The target was a LytTR family DNA-binding domain-containing protein from Prevotellaceae.

Target sequence: MKQDELLDFGEDSRQSPYVARDGFFVKTDEKWEKVRYDEILWVRAFENGSVMFLTDERSLMVNHRLWRIEEMLQEHKNFVRINRSEIVNLDAVDGFEGNCYYIGKNPLYATGDYRQRMEGVFVKAKQQ

Starting nanobody (VHH), numbered sequentially along the chain: QWQLVESGGGLVQAGGSLRLSCTASGFTLRYQIMGWYRQTAGNEREWVAFIDIFGSTRYADSVKGRFTISRDNAKNTVYLQMNSLKPEDTAVYYCATLVVTPDEDVRYWGQGTPVTVSS

The two are predicted to dock like this:
Amino acid sequence: MKQDELLDFGEDSRQSPYVARDGFFVKTDEKWEKVRYDEILWVRAFENGSVMFLTDERSLMVNHRLWRIEEMLQEHKNFVRINRSEIVNLDAVDGFEGNCYYIGKNPLYATGDYRQRMEGVFVKAKQQ
Amino acid sequence: QWQLVESGGGLVQAGGSLRLSCTASGFTLRYQIMGWYRQTAGNEREWVAFIDIFGSTRYADSVKGRFTISRDNAKNTVYLQMNSLKPEDTAVYYCATLVVTPDEDVRYWGQGTPVTVSS
């Protein structure tokens, strides 16, 4: 895909888009909405878009495929893609067992080639 | 074994209503995004409605205001209430989820329940 496709602002622009420090804009059915990095718990691919699960049991169905959301999160190392369908905020993980990671009571599985990204990712209290 | 079983389809006159049910066995619907899809002969399945784990819903434009998706976690069941039915709603209706297992992402589908809306 060339850099000058429809969503490219072009190399000749005198001004780059403003990049907010605390979040980014996503498109829903009706409007562009800001999501803040500290409110994102996890993101799940669904159909041609994604569902962003947020704090306070809010969720947002957005018109962006998961790889695009992953790109927007790439500078924030607490976000990790754990399977073909989900990106997890490591700061939101409450516990884990094997390849299952919990955000609250929600089980999220690291699978396939992504499973290795989660090995040793958390500091654990030392055993014997 | 994981299964989704739809029920509640049938023949109905235009303007009528039907309620479809989708019951899961072998896994818990509570932690899944659930969807209803429909398919007419010779066409790809099309999305109709979603409900996520927090209860947020989304509908295809063609059904907004007429269809309602809901979930009863105690019965492990998802419903599609279809009101003001039109002949264009004639299709086989499927429920589905994307389930991530330890080894892969898998989309599970029910067997389908036919709906015929007569003029």

All structures and binding outcomes described here were predicted by computation, not measured.

The first step, R58Y, replaced an arginine in the binder's CDR2 that formed a salt bridge with target D29, lay against M61 and hydrogen-bonded to N63. Predicted affinity rose, and the variant became the baseline. The tyrosine kept only the M61 contact, so the contacts did not readily explain the gain.

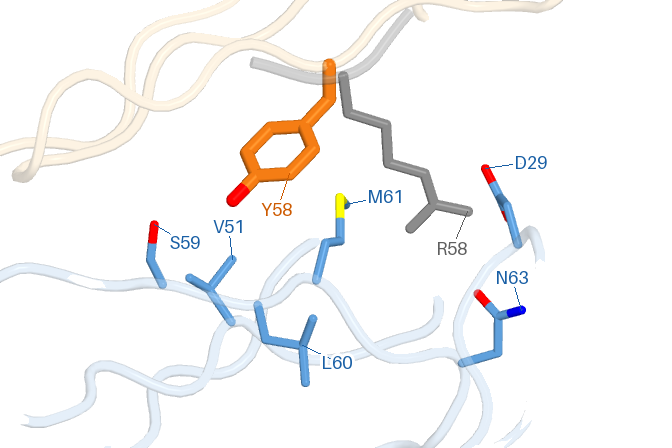
R58Y near target D29, M61 and N63, with the old side chain in gray, the new one in orange and target residues in blue. Dashes in these pictures mark polar contacts in a single prediction; the text follows the consensus of the predictions, so the two can differ.

In CDR3, V100I enlarged a valine that only grazed target R44, N83, S85, E86 and Y109. The change was predicted to be tolerated, and the baseline stood. Isoleucine reached target N83 and E86 more fully, apparently without enough benefit to matter in this background.

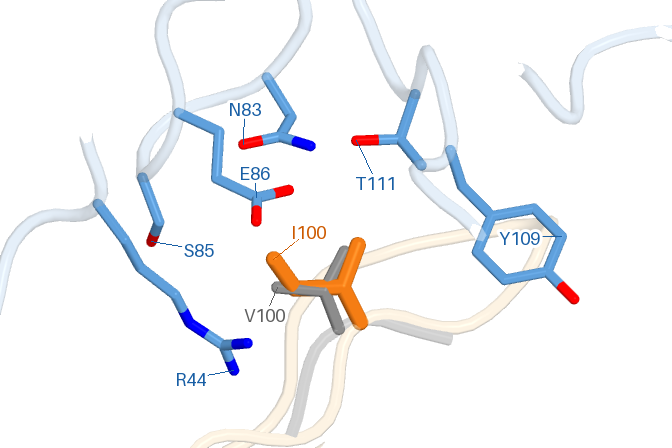
V100I among target R44, N83, S85, E86 and Y109.

L98G removed the side chain of a CDR3 leucine whose backbone hydrogen-bonded to target R44. Predicted affinity fell sharply, and leucine was retained. The variant could not be placed reliably on the target. Since glycine can make the same backbone bond, lost bulk or added loop flexibility was the likelier cause.

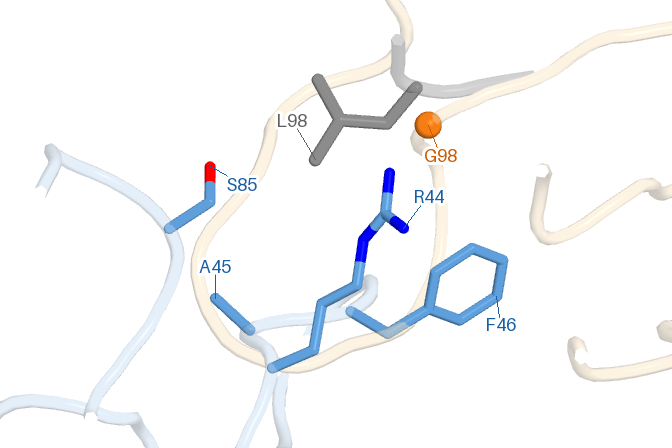
L98G, overlaid on the earlier design's pose, beside target R44, A45, F46 and S85.

Further along CDR3, T101E put an acid in place of a threonine that lightly brushed target Y109 and T111. Predicted affinity was essentially unchanged, and the change was not adopted. Glutamate merely skimmed target T111, suggesting a peripheral position with room for a charge.

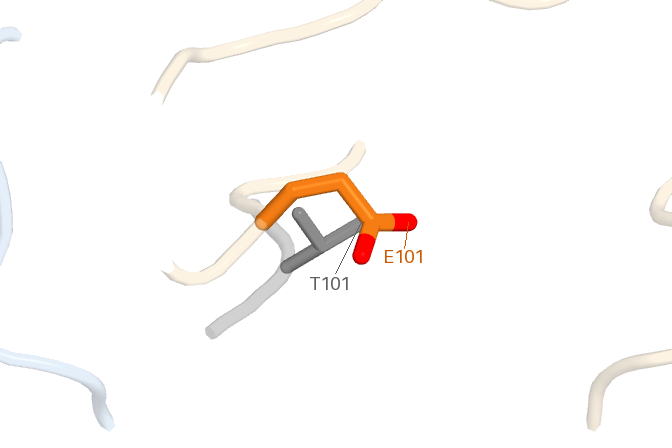
T101E, with no target residue close enough to be drawn.

R107H exchanged the CDR3 arginine that formed a salt bridge with target E47. This was predicted to be tolerated, leaving the baseline as it was. Histidine made no persistent contact with the target, which implied that the bridge contributed little.

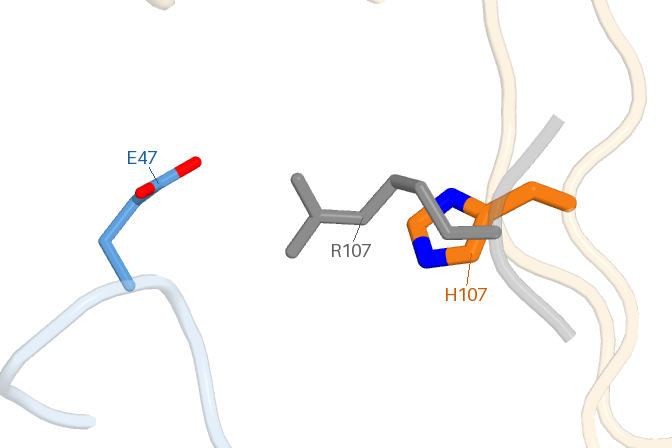
R107H and target E47.

The next step, F54S, altered a CDR2 phenylalanine nestled among target W42, F53, E57 and R58. It was predicted to be severely damaging and was discarded. No dependable binding arrangement emerged. A small polar serine probably could not replace a ring that covered both aromatic residues and the aliphatic parts of charged ones.

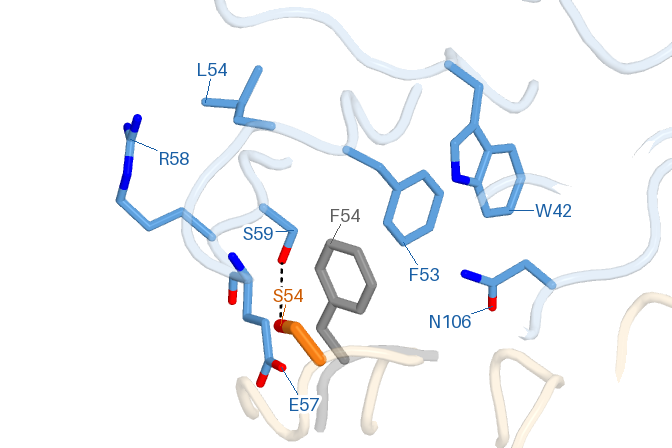
F54S beside target W42, F53, E57 and R58.

F54L/L98D/D103N combined another replacement of that ring with two CDR3 changes, at the leucine bonded to target R44 and at an aspartate lacking stable target contacts. Predicted affinity fell, and none was kept. Binder L54 touched target F53, E57, R58 and S59 but missed W42, while D98 preserved the backbone bond and N103 remained unengaged. Losing W42 may have mattered, although the new charge at binder position 98 could also have been responsible.

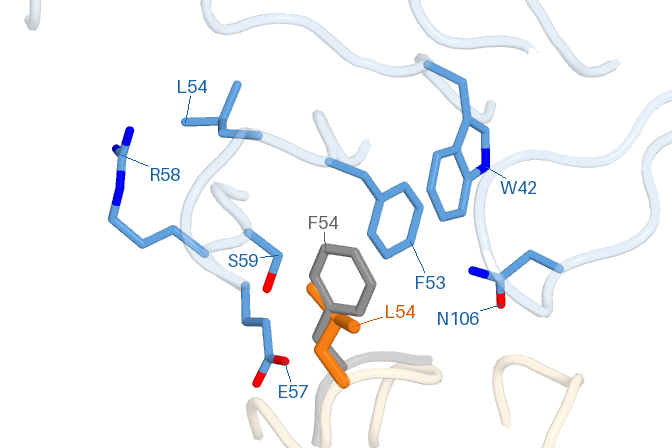
F54L with target W42, F53, E57, R58 and S59.

I53P/Y58K/D105E changed two CDR2 residues, resting on target F53 and M61 respectively, and a CDR3 aspartate hydrogen-bonded to target S85. The combination was predicted to be advantageous and became the baseline. Proline stayed against target F53, lysine kept M61 and added a hydrogen bond to N63, and glutamate held S85 while also bonding to the backbone of R84 and S85. Neighbouring CDR2 residues gained contacts with target V51 and S59, whereas binder R107 lost its bridge to E47. Glutamate's reach and proline's rigidity were plausible contributors, but this step did not separate them.

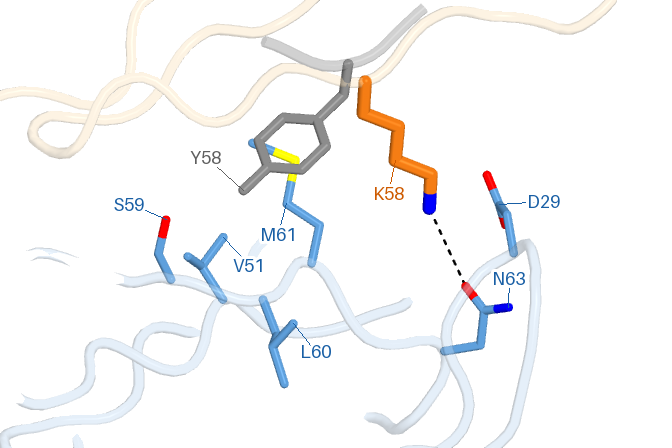
Y58K near target D29, M61 and N63.

R107P replaced an arginine that by now made only glancing contact with target E47. Predicted affinity held level, so the baseline kept arginine. Proline had no lasting target contact. Gains elsewhere, including a backbone bond from binder P102 to target R115, accompanied losses in CDR2, and the side chain at 107 again appeared dispensable.

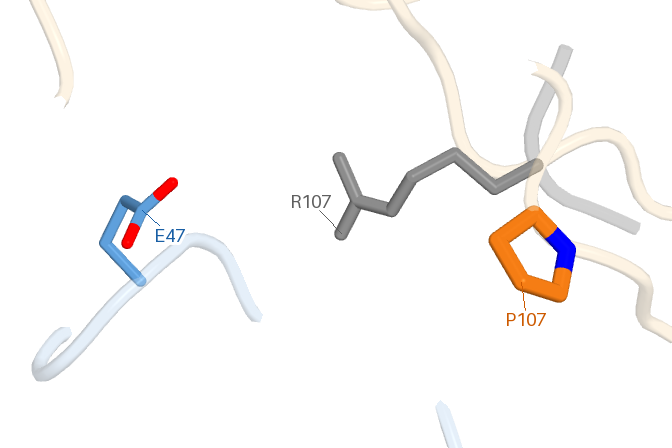
R107P and target E47.

F54G/L98S/V100F altered the binder's ring against target W42 and F53, its leucine bonded to R44, and its valine loosely adjoining N83 and E86. A steep fall in predicted affinity followed, and the set was dropped. No credible complex was obtained. Removal of the ring echoed F54S, although either CDR3 change could have added to the damage.

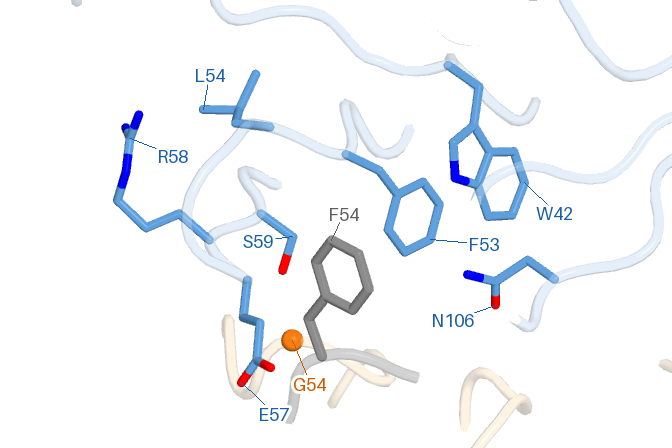
F54G beside target W42, F53, E57 and R58.

S56R/V100P changed the same valine together with a CDR2 serine that hydrogen-bonded to target S59, including its backbone. The pair was predicted to be highly damaging and was not carried forward. The binder's placement was too uncertain to assign contacts. Arginine may have crowded a site suited to a small hydroxyl, or proline may have distorted CDR3.

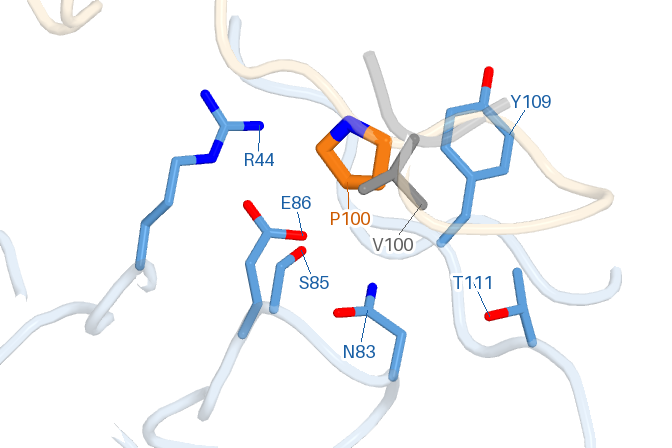
V100P among target R44, N83, E86, Y109 and T111.

F54I/S56Q/V100L again changed the binder residues facing target W42, S59 and N83, respectively. Predicted affinity fell far below that of the baseline, which was retained. Binder I54 held only target F53 and E57, Q56 scarcely met S59, and L100 leaned on S85 and E86. The salt bridge from binder K64 to target D29 disappeared, while that from binder R107 to E47 returned. Erosion of the CDR2 contacts seemed the likeliest explanation, without implicating any single change.

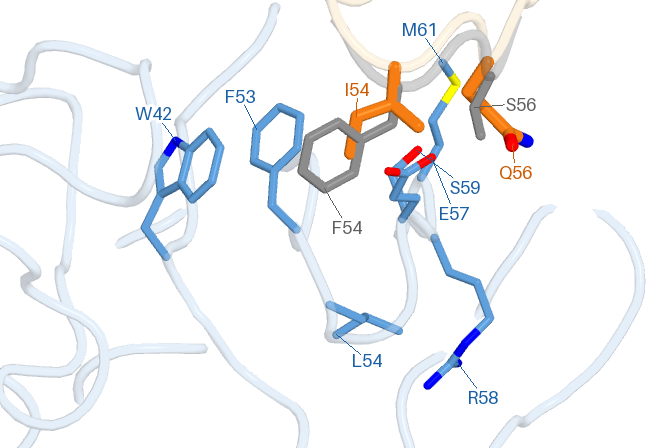
F54I and S56Q with target W42, F53, E57 and S59.

S56T/V100I added a carbon to both the serine bonded to target S59 and the valine near N83 and E86. Predicted affinity rose, and both changes entered the baseline. Threonine kept a hydrogen bond to target S59, though not to its backbone, and isoleucine settled against N83 and E86. Target R115 gained a backbone bond from binder P102 and a salt bridge from D103, while some CDR2 contacts lapsed. Because V100I alone had been neutral earlier, the gain may have come from threonine, the pairing or the altered background.

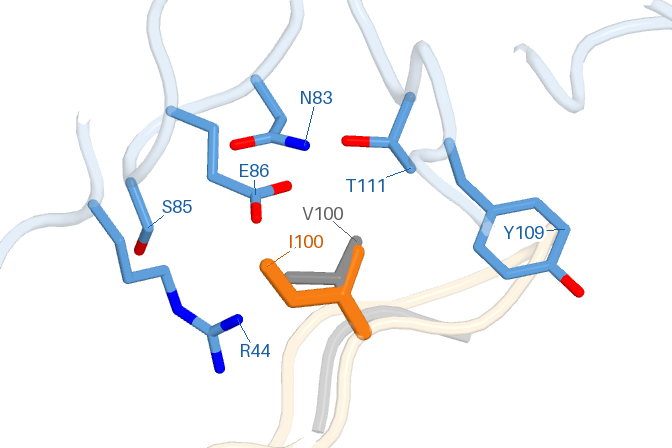
V100I beside target N83, S85, E86 and Y109.

In CDR1, T28P replaced a threonine with no sustained target contact. The change was predicted to be advantageous and was carried forward. Proline likewise stayed clear of the target, and the bridge from binder D103 to target R115 was lost. The contacts offered no explanation, though proline may have stiffened CDR1 in a useful shape.

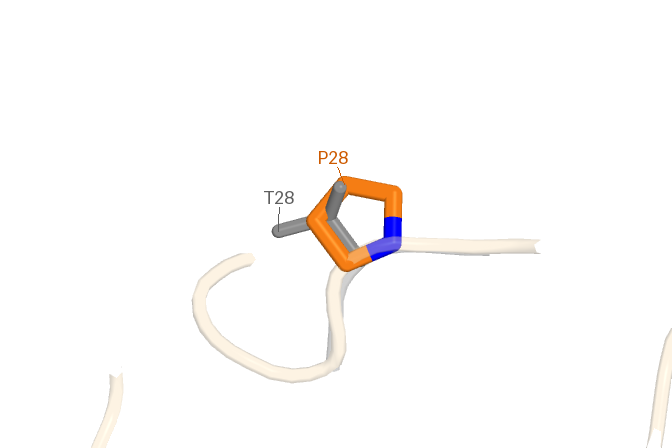
T28P, with no target residue near enough to be shown.

Y31Q/F50W changed a CDR1 tyrosine lying along target K105, N106 and P107 and a CDR2 phenylalanine seated on F46, V51 and M61. Predicted affinity fell, and the baseline stood. Glutamine kept target P107 and bonded to the K105 backbone, while tryptophan traded V51 for E47. Binder I33, Y37 and W47 lost their packing against target F53, E47 and F46, respectively. The larger ring may have displaced its neighbours, but the loss of tyrosine could not be excluded as the cause.

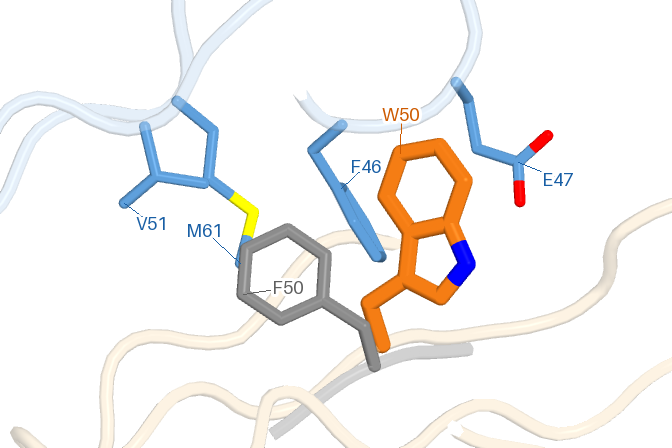
F50W against target F46, E47, V51 and M61.

E105D shortened the CDR3 glutamate that lay against target N83 and R84 and hydrogen-bonded to R84, S85 and T111. This reversion was predicted to be damaging, so glutamate remained. Aspartate kept the S85 bond and formed a salt bridge with target R84, but lost the backbone bonds and the N83 and T111 contacts. With charge held constant, the comparison suggested that reach was what favored glutamate.

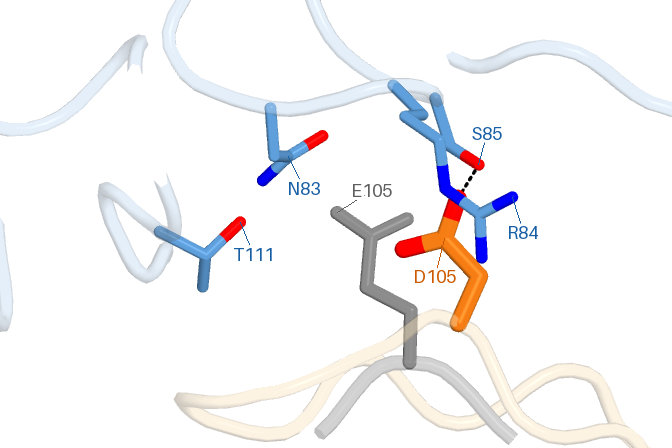
E105D with target N83, R84, S85 and T111.

P53I/K58Y reverted the CDR2 proline on target F53 and the lysine that now bridged to D29 and touched M61. Predicted affinity fell, and neither reversion was kept. Isoleucine still met target F53, while tyrosine retained M61 and bonded to S59 but gave up D29. Binder Y31, W47 and I100 also lost some packing. Reduced loop rigidity or the missing charge could have been responsible, although R58Y had earlier shed the same bridge and still been favored.

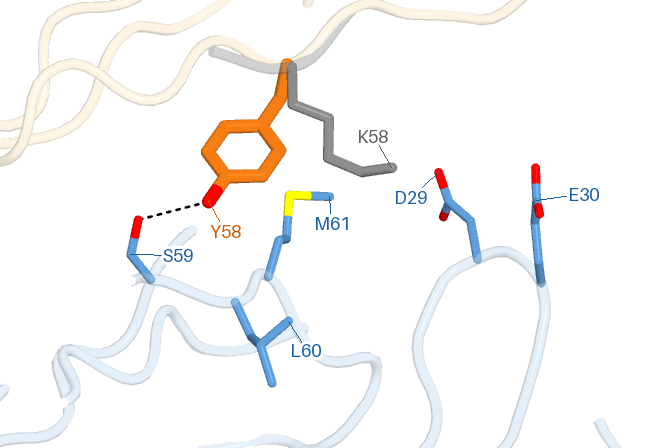
K58Y near target D29, S59 and M61.

The best design overall thus carried T28P/I53P/S56T/R58K/V100I/D105E. Its predicted affinity was far above that of the starting nanobody, and its interface was modelled with confidence.

Final sequence: QWQLVESGGGLVQAGGSLRLSCTASGFPLRYQIMGWYRQTAGNEREWVAFIDPFGTTKYADSVKGRFTISRDNAKNTVYLQMNSLKPEDTAVYYCATLVITPDEEVRYWGQGTPVTVSS

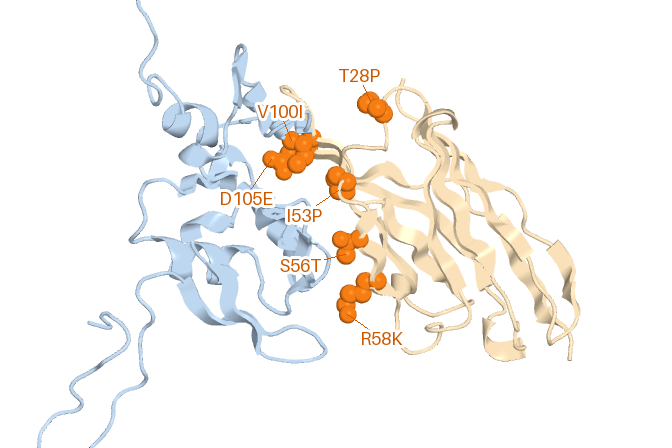
The whole final complex, with the target in pale blue, the binder in pale orange and side chains that differ from the start as orange spheres.

Taken together, the predictions favored a binder that covered the target's hydrophobic strand residues with CDR2 and its neighbours. Binder F54 lay against target W42 and F53, and every variant lacking it fared worse. Binder I33 and F50 covered target F46 and V51, with Y31 alongside P107. A small hydroxyl side chain suited binder position 56, facing target S59, and proline at 53 with lysine at 58 was preferred as a pair. In CDR3, the predictions favored leucine at 98 and a glutamate at 105 long enough to reach the target's R84 backbone and T111, with isoleucine accommodated at 100. Proline at 28 helped without touching the target, whereas positions 101 and 107 were indifferent to the changes tried.

The clearest changes to avoid were serine at 54, glycine at 98 and aspartate at 105. Long side chains at 56, proline, leucine or phenylalanine at 100, and Y31Q/F50W were also disfavored, but only in combinations that left their individual effects unresolved.